# Mutating an antibody Fv against a bacterial virulence factor domain-containing protein

The target is a bacterial virulence factor domain-containing protein.

Target sequence: MTSRQGRSRNRRSRSELVVIYWRDIPAQVTARFGEEKMAVTLHRRFQAAIDRAAMVAGKKTYDEYISEWRRTSRPCQGNVEEEARRAAARLEQEYPSDRVRAIASNGGFEESASEEGTS

Starting Fv, numbered sequentially along each chain: VH: QVQLVQSGAEVKKPGASVKVSCKASGYDIEKYYLNWVRQATGQGLEWMGGMVLFFEPDGYAQKFQGRVTMTTNTAISTAYMELSSLRSEDTAVYYCVRIPGLKPRFKFKHGDQPWGQGTLVTVSS VL: QSVLTQPPSASGTPGQRVTISCSGSSSNNEEFYVSWYQQLPGTAPKLLIYSNDNRPSGVPDRFSGSKSGTSASLAIGGLQSEDEADYYCAAYQGTEPPKYVFGGGTRLTVL

Co-folded model of the target and the binder:
Amino acid sequence: MTSRQGRSRNRRSRSELVVIYWRDIPAQVTARFGEEKMAVTLHRRFQAAIDRAAMVAGKKTYDEYISEWRRTSRPCQGNVEEEARRAAARLEQEYPSDRVRAIASNGGFEESASEEGTS
Amino acid sequence: QVQLVQSGAEVKKPGASVKVSCKASGYDIEKYYLNWVRQATGQGLEWMGGMVLFFEPDGYAQKFQGRVTMTTNTAISTAYMELSSLRSEDTAVYYCVRIPGLKPRFKFKHGDQPWGQGTLVTVSS
Amino acid sequence: QSVLTQPPSASGTPGQRVTISCSGSSSNNEEFYVSWYQQLPGTAPKLLIYSNDNRPSGVPDRFSGSKSGTSASLAIGGLQSEDEADYYCAAYQGTEPPKYVFGGGTRLTVL
Repeated sequence: MTSRQGRSRNRRSRSELVVIYWRDIPAQVTARFGEEKMAVTLHRRFQAAIDRAAMVAGKKTYDEYISEWRRTSRPCQGNVEEEARRAAARLEQEYPSDRVRAIASNGGFEESASEEGTS
Repeated sequence: QVQLVQSGAEVKKPGASVKVSCKASGYDIEKYYLNWVRQATGQGLEWMGGMVLFFEPDGYAQKFQGRVTMTTNTAISTAYMELSSLRSEDTAVYYCVRIPGLKPRFKFKHGDQPWGQGTLVTVSS
Repeated sequence: QSVLTQPPSASGTPGQRVTISCSGSSSNNEEFYVSWYQQLPGTAPKLLIYSNDNRPSGVPDRFSGSKSGTSASLAIGGLQSEDEADYYCAAYQGTEPPKYVFGGGTRLTVL
């Protein structure tokens, strides 16, 4: 595994936008540039859904729960605070309560058309 | 096998700053909440603050707002606590400790909660 | 500021059962899960109890925790001279941002 930060001299010269998920459920957005960051925690329905998903998935230990956190990242432009808030607002809109609840009831995975084809 | 190893004792004058390090091994420092707790001689435990890099908000105890900064260098799995504008009452042993983050609405079995060995910071003129 | 209140001291004789209390100020929006820590002289604290009543591996079963309403208790049965230590309860207070709080500590003397 490589830990690779700090190689760049300045020049992708862009902020990084990070979204934190538990399986397929988003929880937090962070935008970063150097030492500067802005984190936005999503509405509490997302954490409630993650808690339910972990129970449905049969997670028994804190380590098993923590192991399911993952992050995604992409470059972004603009100011860290604006980018974080904008991305958080988009996620809030894309994940209405019904969608979040359905993902939670499926152990934190959004359903796939291929899984439904043969049952 | 989770271990937290702290930097050595420091002697500081009032008005200075101190930066204590805590090297973590045996786990992914980015995913777990790491806390700082201090204890003056003969006194109780005092939580100073905690942080995790990406997935939970961090916070400082109100008493230390404006004087404390907590940071992490993930490349070397090391967390730092810096306390500025030191006073004699800041003389204490400082610990890093892995306390689980926000409690979910249900119980988990928890693994070890290791504490660092402690770092004595003495503030004297 | 949230406060967890413990008696400043407790005592017992070898073989007895001792209980140390921990009372939180009321909070109308918080689940109050309590941890207990033991600190032997000159050492870092050690977790004894988490989530009100769970023992981590390696902690003898003569240590037990309980919670009723806003009060928590640590019980030490079959008291031994090596149990002479400081004991702290602790809990998160609030959720945004969460803040961790220790009780004032109880010095246990084994007579």

Every structure and binding outcome here is a prediction from a modeled complex, not a measurement.

## Trial 1: heavy F106→Y/F108→L

What happens when two CDR-H3 phenylalanines become tyrosine and leucine?

Result: With heavy F106→Y/F108→L, predicted binding is far weaker, so the starting design remains the baseline, the best design so far. There, heavy F106 rests against target D51, while heavy F108 nestles among target K59, T61, Y62 and Y65. The variant cannot be placed reliably on the target, and the effects of the two mutations cannot be separated.

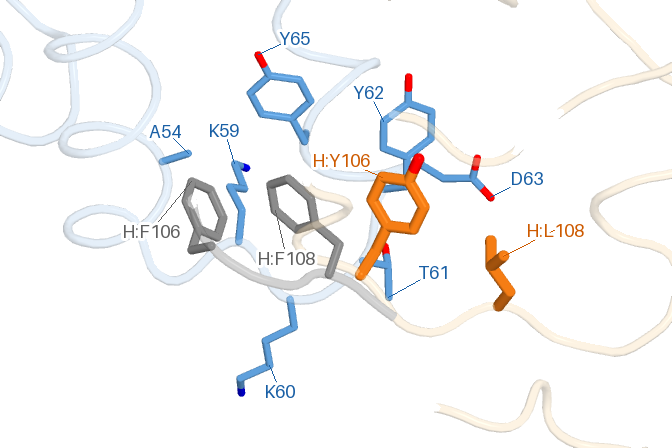
Heavy F106→Y/F108→L is overlaid on the baseline pose near target K59, T61, Y62 and Y65, with old side chains gray, new ones orange and target residues blue. In every panel, a dashed line is a polar contact in that particular model; the description keeps to bonds found in a majority of the models.

## Trial 2: heavy F55→L

Can leucine stand in for an aromatic ring in CDR-H2?

Result: Heavy F55→L is predicted to impair binding and is dropped. The phenylalanine lies against target I20 and W69, whereas leucine only grazes target Q28. The pose shifts: heavy K31 and L53 pick up target S67 and W69, respectively, but heavy Y32 loses target Y62 and D63, and heavy F54 loses target R71. The broad ring probably helps seat the whole Fv.

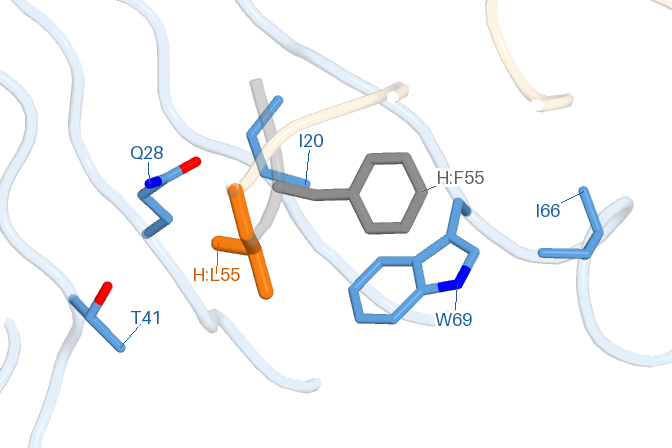
Heavy F55→L is shown with target I20, Q28 and W69.

## Trial 3: heavy R98→Y

How does tyrosine fare at the base of CDR-H3?

Result: Heavy R98→Y scores below the baseline, which stays. The arginine only brushes target D63, and the variant's pose is too uncertain to assign contacts. Losing a positive charge near that aspartate may be the cost.

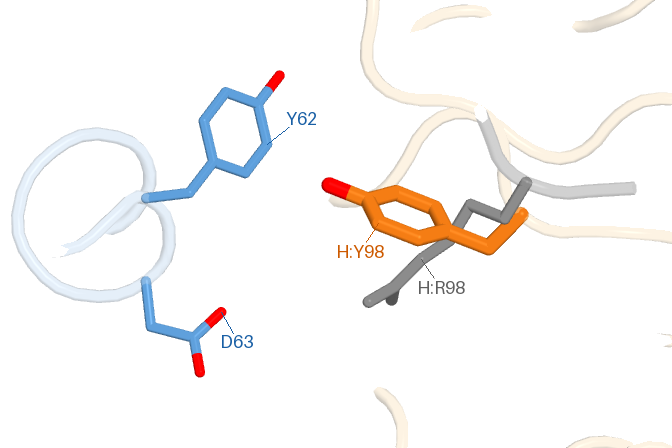
Heavy R98→Y appears beside target Y62 and D63.

## Trial 4: heavy E56→H

What if a CDR-H2 glutamate becomes histidine?

Result: The heavy E56→H variant is predicted to bind much more weakly and is set aside. The glutamate scarcely reaches target Q28, and no dependable pose emerges with histidine. So faint a contact does not explain so large a drop.

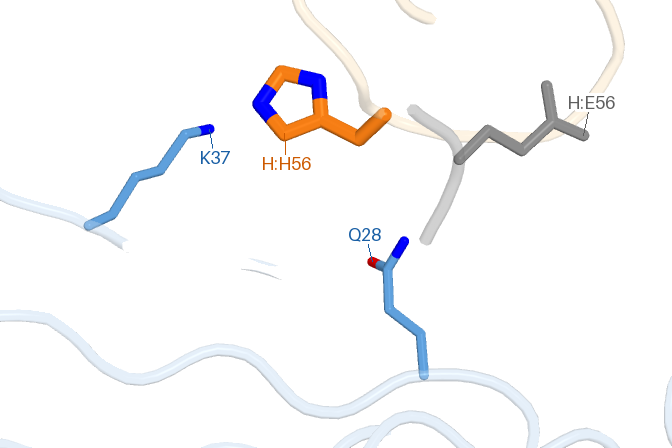
Heavy E56→H is laid onto the baseline pose near target Q28 and K37.

## Trial 5: heavy E30→L

What comes of trading a CDR-H1 charge for a hydrophobic side chain?

Result: Heavy E30→L is predicted to diminish binding sharply, so the glutamate stays. It forms a salt bridge with target R71, which uncharged leucine cannot do. That loss is the likely cause, although the variant's placement is unresolved.

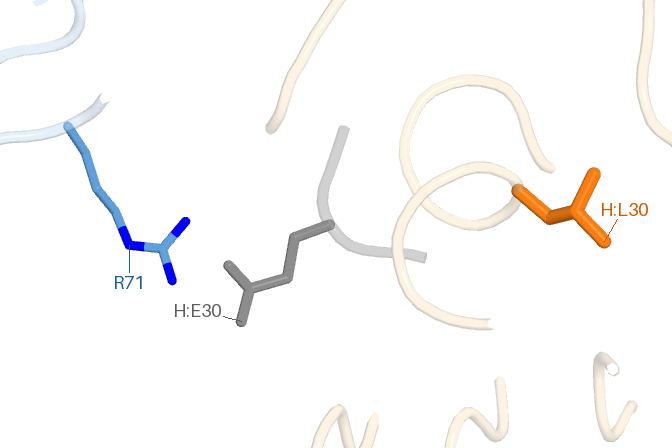
Heavy E30→L is overlaid on the baseline pose beside target R71.

## Trial 6: heavy F54→L/R98→K/F106→T

How do smaller side chains across CDR-H2 and CDR-H3 perform?

Result: Heavy F54→L/R98→K/F106→T scores far below the baseline and is discarded. Beforehand, heavy F54 leans on target I20 and R71, heavy R98 skims target D63, and heavy F106 meets target D51. Lysine preserves the positive charge, so the missing rings are plausible culprits, but there is no trustworthy pose and no mutation is tested alone.

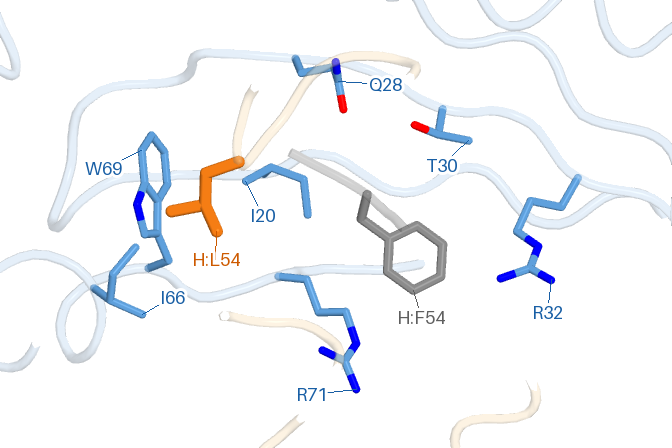
Heavy F54→L is laid onto the baseline pose near target I20, W69 and R71.

## Trial 7: heavy F54→T/F106→N

And if those same rings become small polar groups?

Result: Predicted binding is much weaker with heavy F54→T/F106→N, leaving the baseline unchanged. The model cannot settle where this variant sits. Threonine and asparagine presumably offer too little surface to replace the phenylalanines' packing against target I20, R71 and D51, though either mutation could dominate.

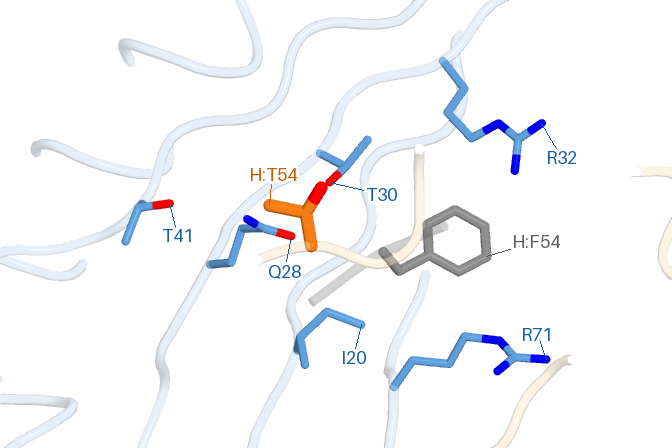
Heavy F54→T is superimposed on the baseline pose near target I20, Q28 and R71.

## Trial 8: heavy Y32→F/G101→M

What follows from removing a hydroxyl in CDR-H1 and adding a methionine in CDR-H3?

Result: Heavy Y32→F/G101→M is predicted to impair binding, and neither mutation is kept. Heavy Y32 sits against target Y62 and I66 and hydrogen bonds to target D63, while heavy G101 just grazes target Y62. The new contacts are uncertain, but phenylalanine lacks the hydroxyl for that bond, which may account for the decline.

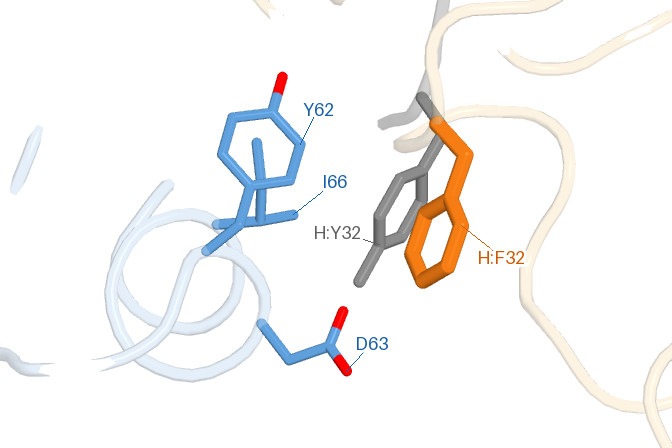
Heavy Y32→F is overlaid on the baseline pose with target Y62, D63 and I66.

## Trial 9: heavy Y32→F/G101→K

Does pairing that phenylalanine with lysine change the picture?

Result: Heavy Y32→F/G101→K also scores below the baseline and is dropped. Heavy F32 keeps target I66 but loses both the packing against target Y62 and the bond to target D63. Heavy K31 slips off target I66, and heavy K101, like glycine, hardly meets target Y62. The mutation shared with trial 8 points to the missing hydroxyl, without proving it responsible.

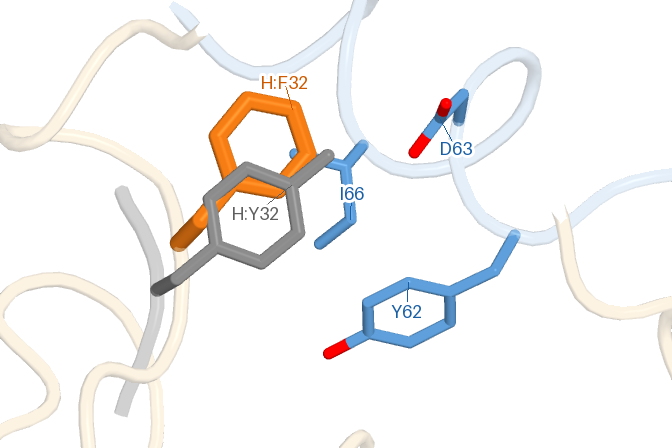
Heavy Y32→F is shown alongside target Y62, D63 and I66.

## Trial 10: heavy G101→W

What does tryptophan do in place of that glycine?

Result: Heavy G101→W is predicted to improve binding and becomes the baseline. A glancing touch on target Y62 turns into a hydrogen bond from the backbone of heavy W101, and heavy E56 gains packing against target A39. Since the bond uses the backbone, tryptophan may help by shaping the loop, which glycine leaves more flexible.

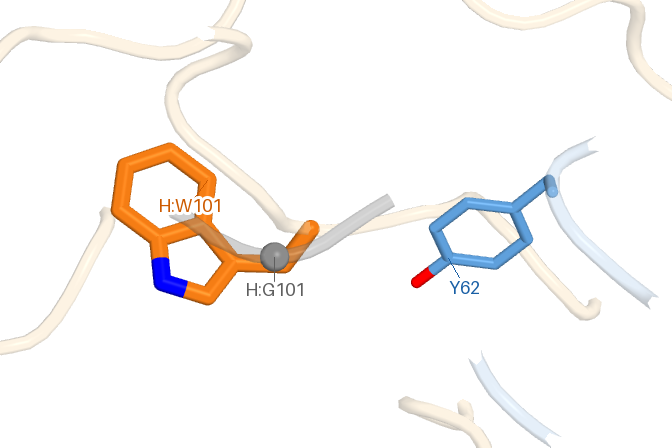
Heavy G101→W appears next to target Y62.

## Trial 11: heavy K103→R/P104→S/F106→Y

How does the design respond to changes in the middle of CDR-H3?

Result: Predicted binding is stronger with heavy K103→R/P104→S/F106→Y, and all three carry forward. Neither heavy K103 nor P104 has a lasting target contact. Now heavy R103 lies against target Q47, and heavy S104 hydrogen bonds to target D51. Heavy Y106 keeps target M55 but gives up A54, both touched by phenylalanine in the preceding baseline, while heavy L102 gains target I66.

Unlike proline, serine can donate a hydrogen bond to an aspartate, a plausible benefit, though the credit belongs to the group. Tyrosine's acceptance here also casts suspicion on heavy F108→L in trial 1.

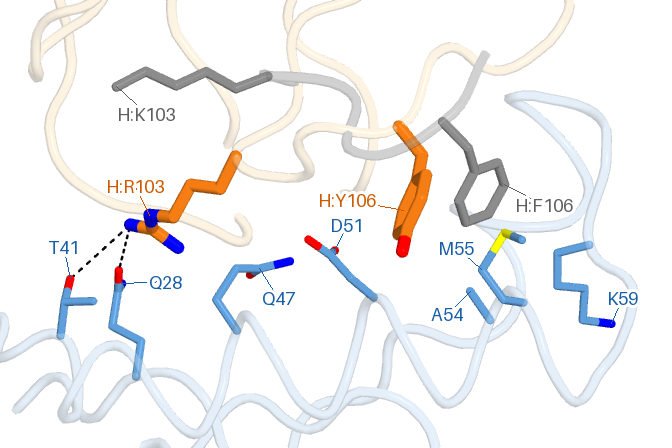
Heavy F106→Y and K103→R are shown with target Q47, D51, A54 and M55.

## Trial 12: heavy F55→Y/S104→T

What difference do an added hydroxyl and an added methyl make?

Result: The heavy F55→Y/S104→T variant is predicted to bind more weakly, so the baseline holds. Heavy T104 preserves the bond to target D51, while heavy Y55 keeps target I20 but loses W69. As the Fv shifts, heavy Y106 gains target A54 and K59, but heavy K31 leaves target I66 and heavy L102 leaves target Y62 and Y65. A hydroxyl may suit the hydrophobic patch poorly, though threonine's branch could also disturb CDR-H3.

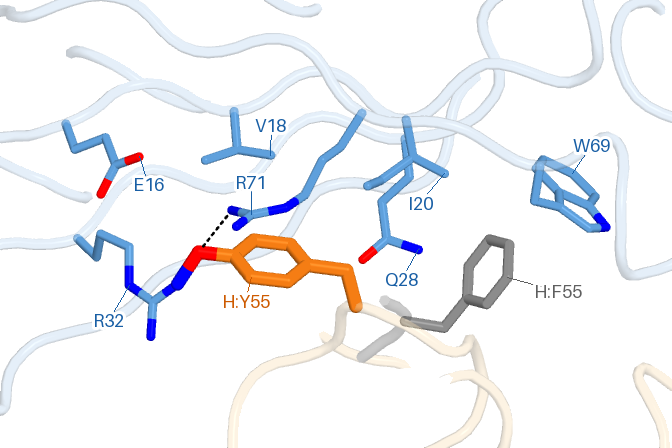
Heavy F55→Y appears with target I20, Q28 and W69.

## Trial 13: heavy E56→Y/D58→E

What if one CDR-H2 acid turns aromatic and another grows longer?

Result: Heavy E56→Y/D58→E is predicted to boost binding and joins the baseline. By this stage, heavy E56 forms salt bridges with target R32 and K37, yet its tyrosine replacement merely brushes target Q28. Heavy D58 skims target K37, whereas E58 has no persistent partner.

Elsewhere, heavy K31 gains packing on target W69, and heavy S104 on target Y65. Lost are heavy K31's bond to the target S67 backbone, heavy R98's salt bridge to target D63, and heavy P100's contact with target Y62. These exchanges do not readily explain the gain.

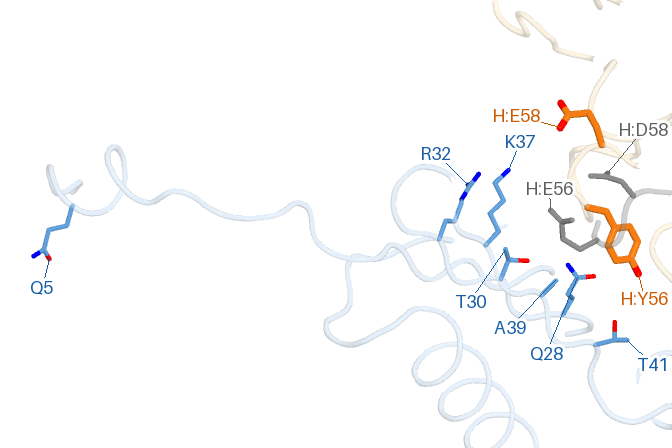
Heavy E56→Y/D58→E is shown near target Q28, R32 and K37.

## Trial 14: heavy Y56→D/F108→L and light Y100→R

How do mutations on both chains play out?

Result: Together, heavy Y56→D/F108→L and light Y100→R score far below the baseline and are discarded. Heavy F108 spans target K59, K60, T61, Y62 and Y65, but leucine reaches only Y62. Heavy L102, S104 and H110 lose target I66, Y65 and Y62, respectively, although heavy P100 regains target Y62.

Heavy D56 loses tyrosine's faint touch on target Q28, and light position 100 has no stable target contact either way. The missing heavy F108 ring is the likeliest cause, echoing trial 1, but is not isolated.

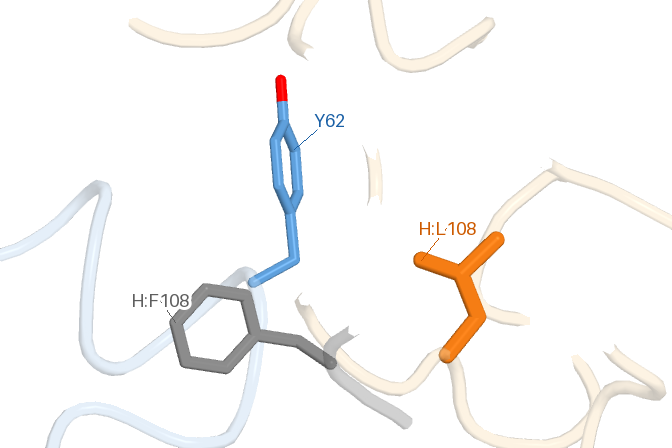
Heavy F108→L appears beside target Y62, with the old binder laid onto the new pose.

## Trial 15: heavy Y32→P/R103→Y/S104→L

What is the effect of proline in CDR-H1 alongside tyrosine and leucine in CDR-H3?

Result: Heavy Y32→P/R103→Y/S104→L is predicted to diminish binding greatly and is not kept. In the baseline, heavy Y32, R103 and S104 hydrogen bond to target D63, Q28 and D51, respectively, and each adds packing. Proline and leucine side chains cannot form such bonds, and proline may distort its loop. Without a reliable pose, the cause remains open.

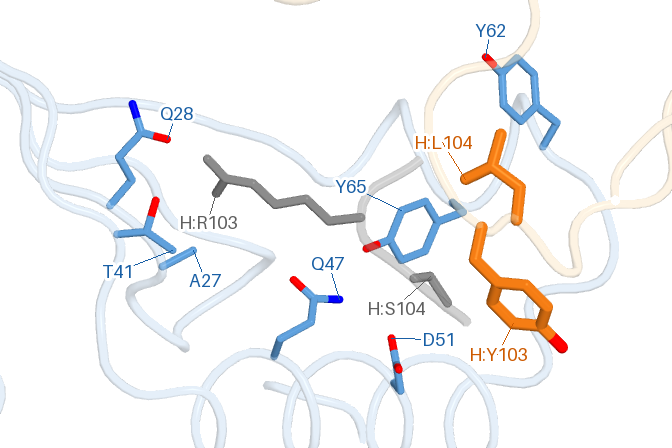
Heavy R103→Y/S104→L is overlaid on the baseline pose near target Q28, Q47, D51 and Y65.

## The final design: heavy E56→Y/D58→E/G101→W/K103→R/P104→S/F106→Y

The best design is the baseline from trial 13. It is predicted to bind far more tightly than the start, with a confidently modeled interface.

Final sequence: VH: QVQLVQSGAEVKKPGASVKVSCKASGYDIEKYYLNWVRQATGQGLEWMGGMVLFFYPEGYAQKFQGRVTMTTNTAISTAYMELSSLRSEDTAVYYCVRIPWLRSRYKFKHGDQPWGQGTLVTVSS VL: QSVLTQPPSASGTPGQRVTISCSGSSSNNEEFYVSWYQQLPGTAPKLLIYSNDNRPSGVPDRFSGSKSGTSASLAIGGLQSEDEADYYCAAYQGTEPPKYVFGGGTRLTVL

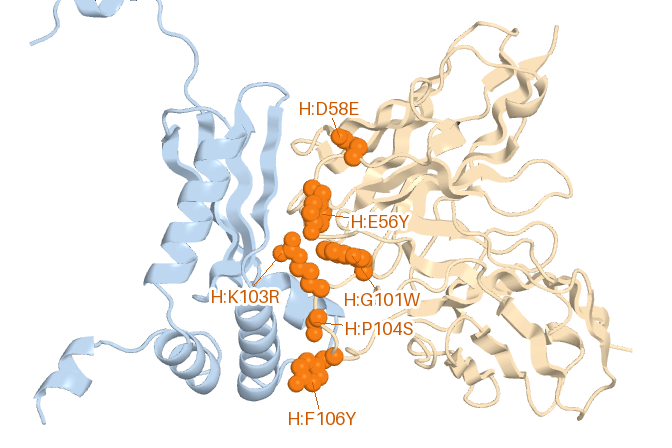
The final complex shows the target in pale blue and the binder in pale orange, with mutated side chains as orange spheres.

## What this target wants from a binder

The predictions favor a heavy-chain interface built around aromatic rings. Heavy F54 and F55 cover target I20 and W69, while heavy F108 spreads across target K59 through Y62 and Y65. Heavy L102 and H110 add packing at target Y62, and heavy K109 pairs backbone to backbone with target K60 and Y62.

Around this core, they favor matched polar partners: an acid at heavy 30 for target R71, a tyrosine at heavy 32 for target D63, and heavy K31 bonding to the target W69 backbone. Tryptophan at heavy 101 improves predicted binding on its own. Heavy R103, S104 and Y106 are favored as a set, bringing a long polar side chain to target Q28 and Q47, a small donor to D51 and a ring to M55. Heavy Y56 and E58 are favored as a pair, for unclear reasons.

The predictions argue against shrinking the core rings or removing the heavy Y32 hydroxyl, though much of that evidence comes from combined mutations. Heavy E30→L, F55→L, E56→H and R98→Y each weaken predicted binding alone, and the last two warn that a residue with little target contact is not necessarily free to change.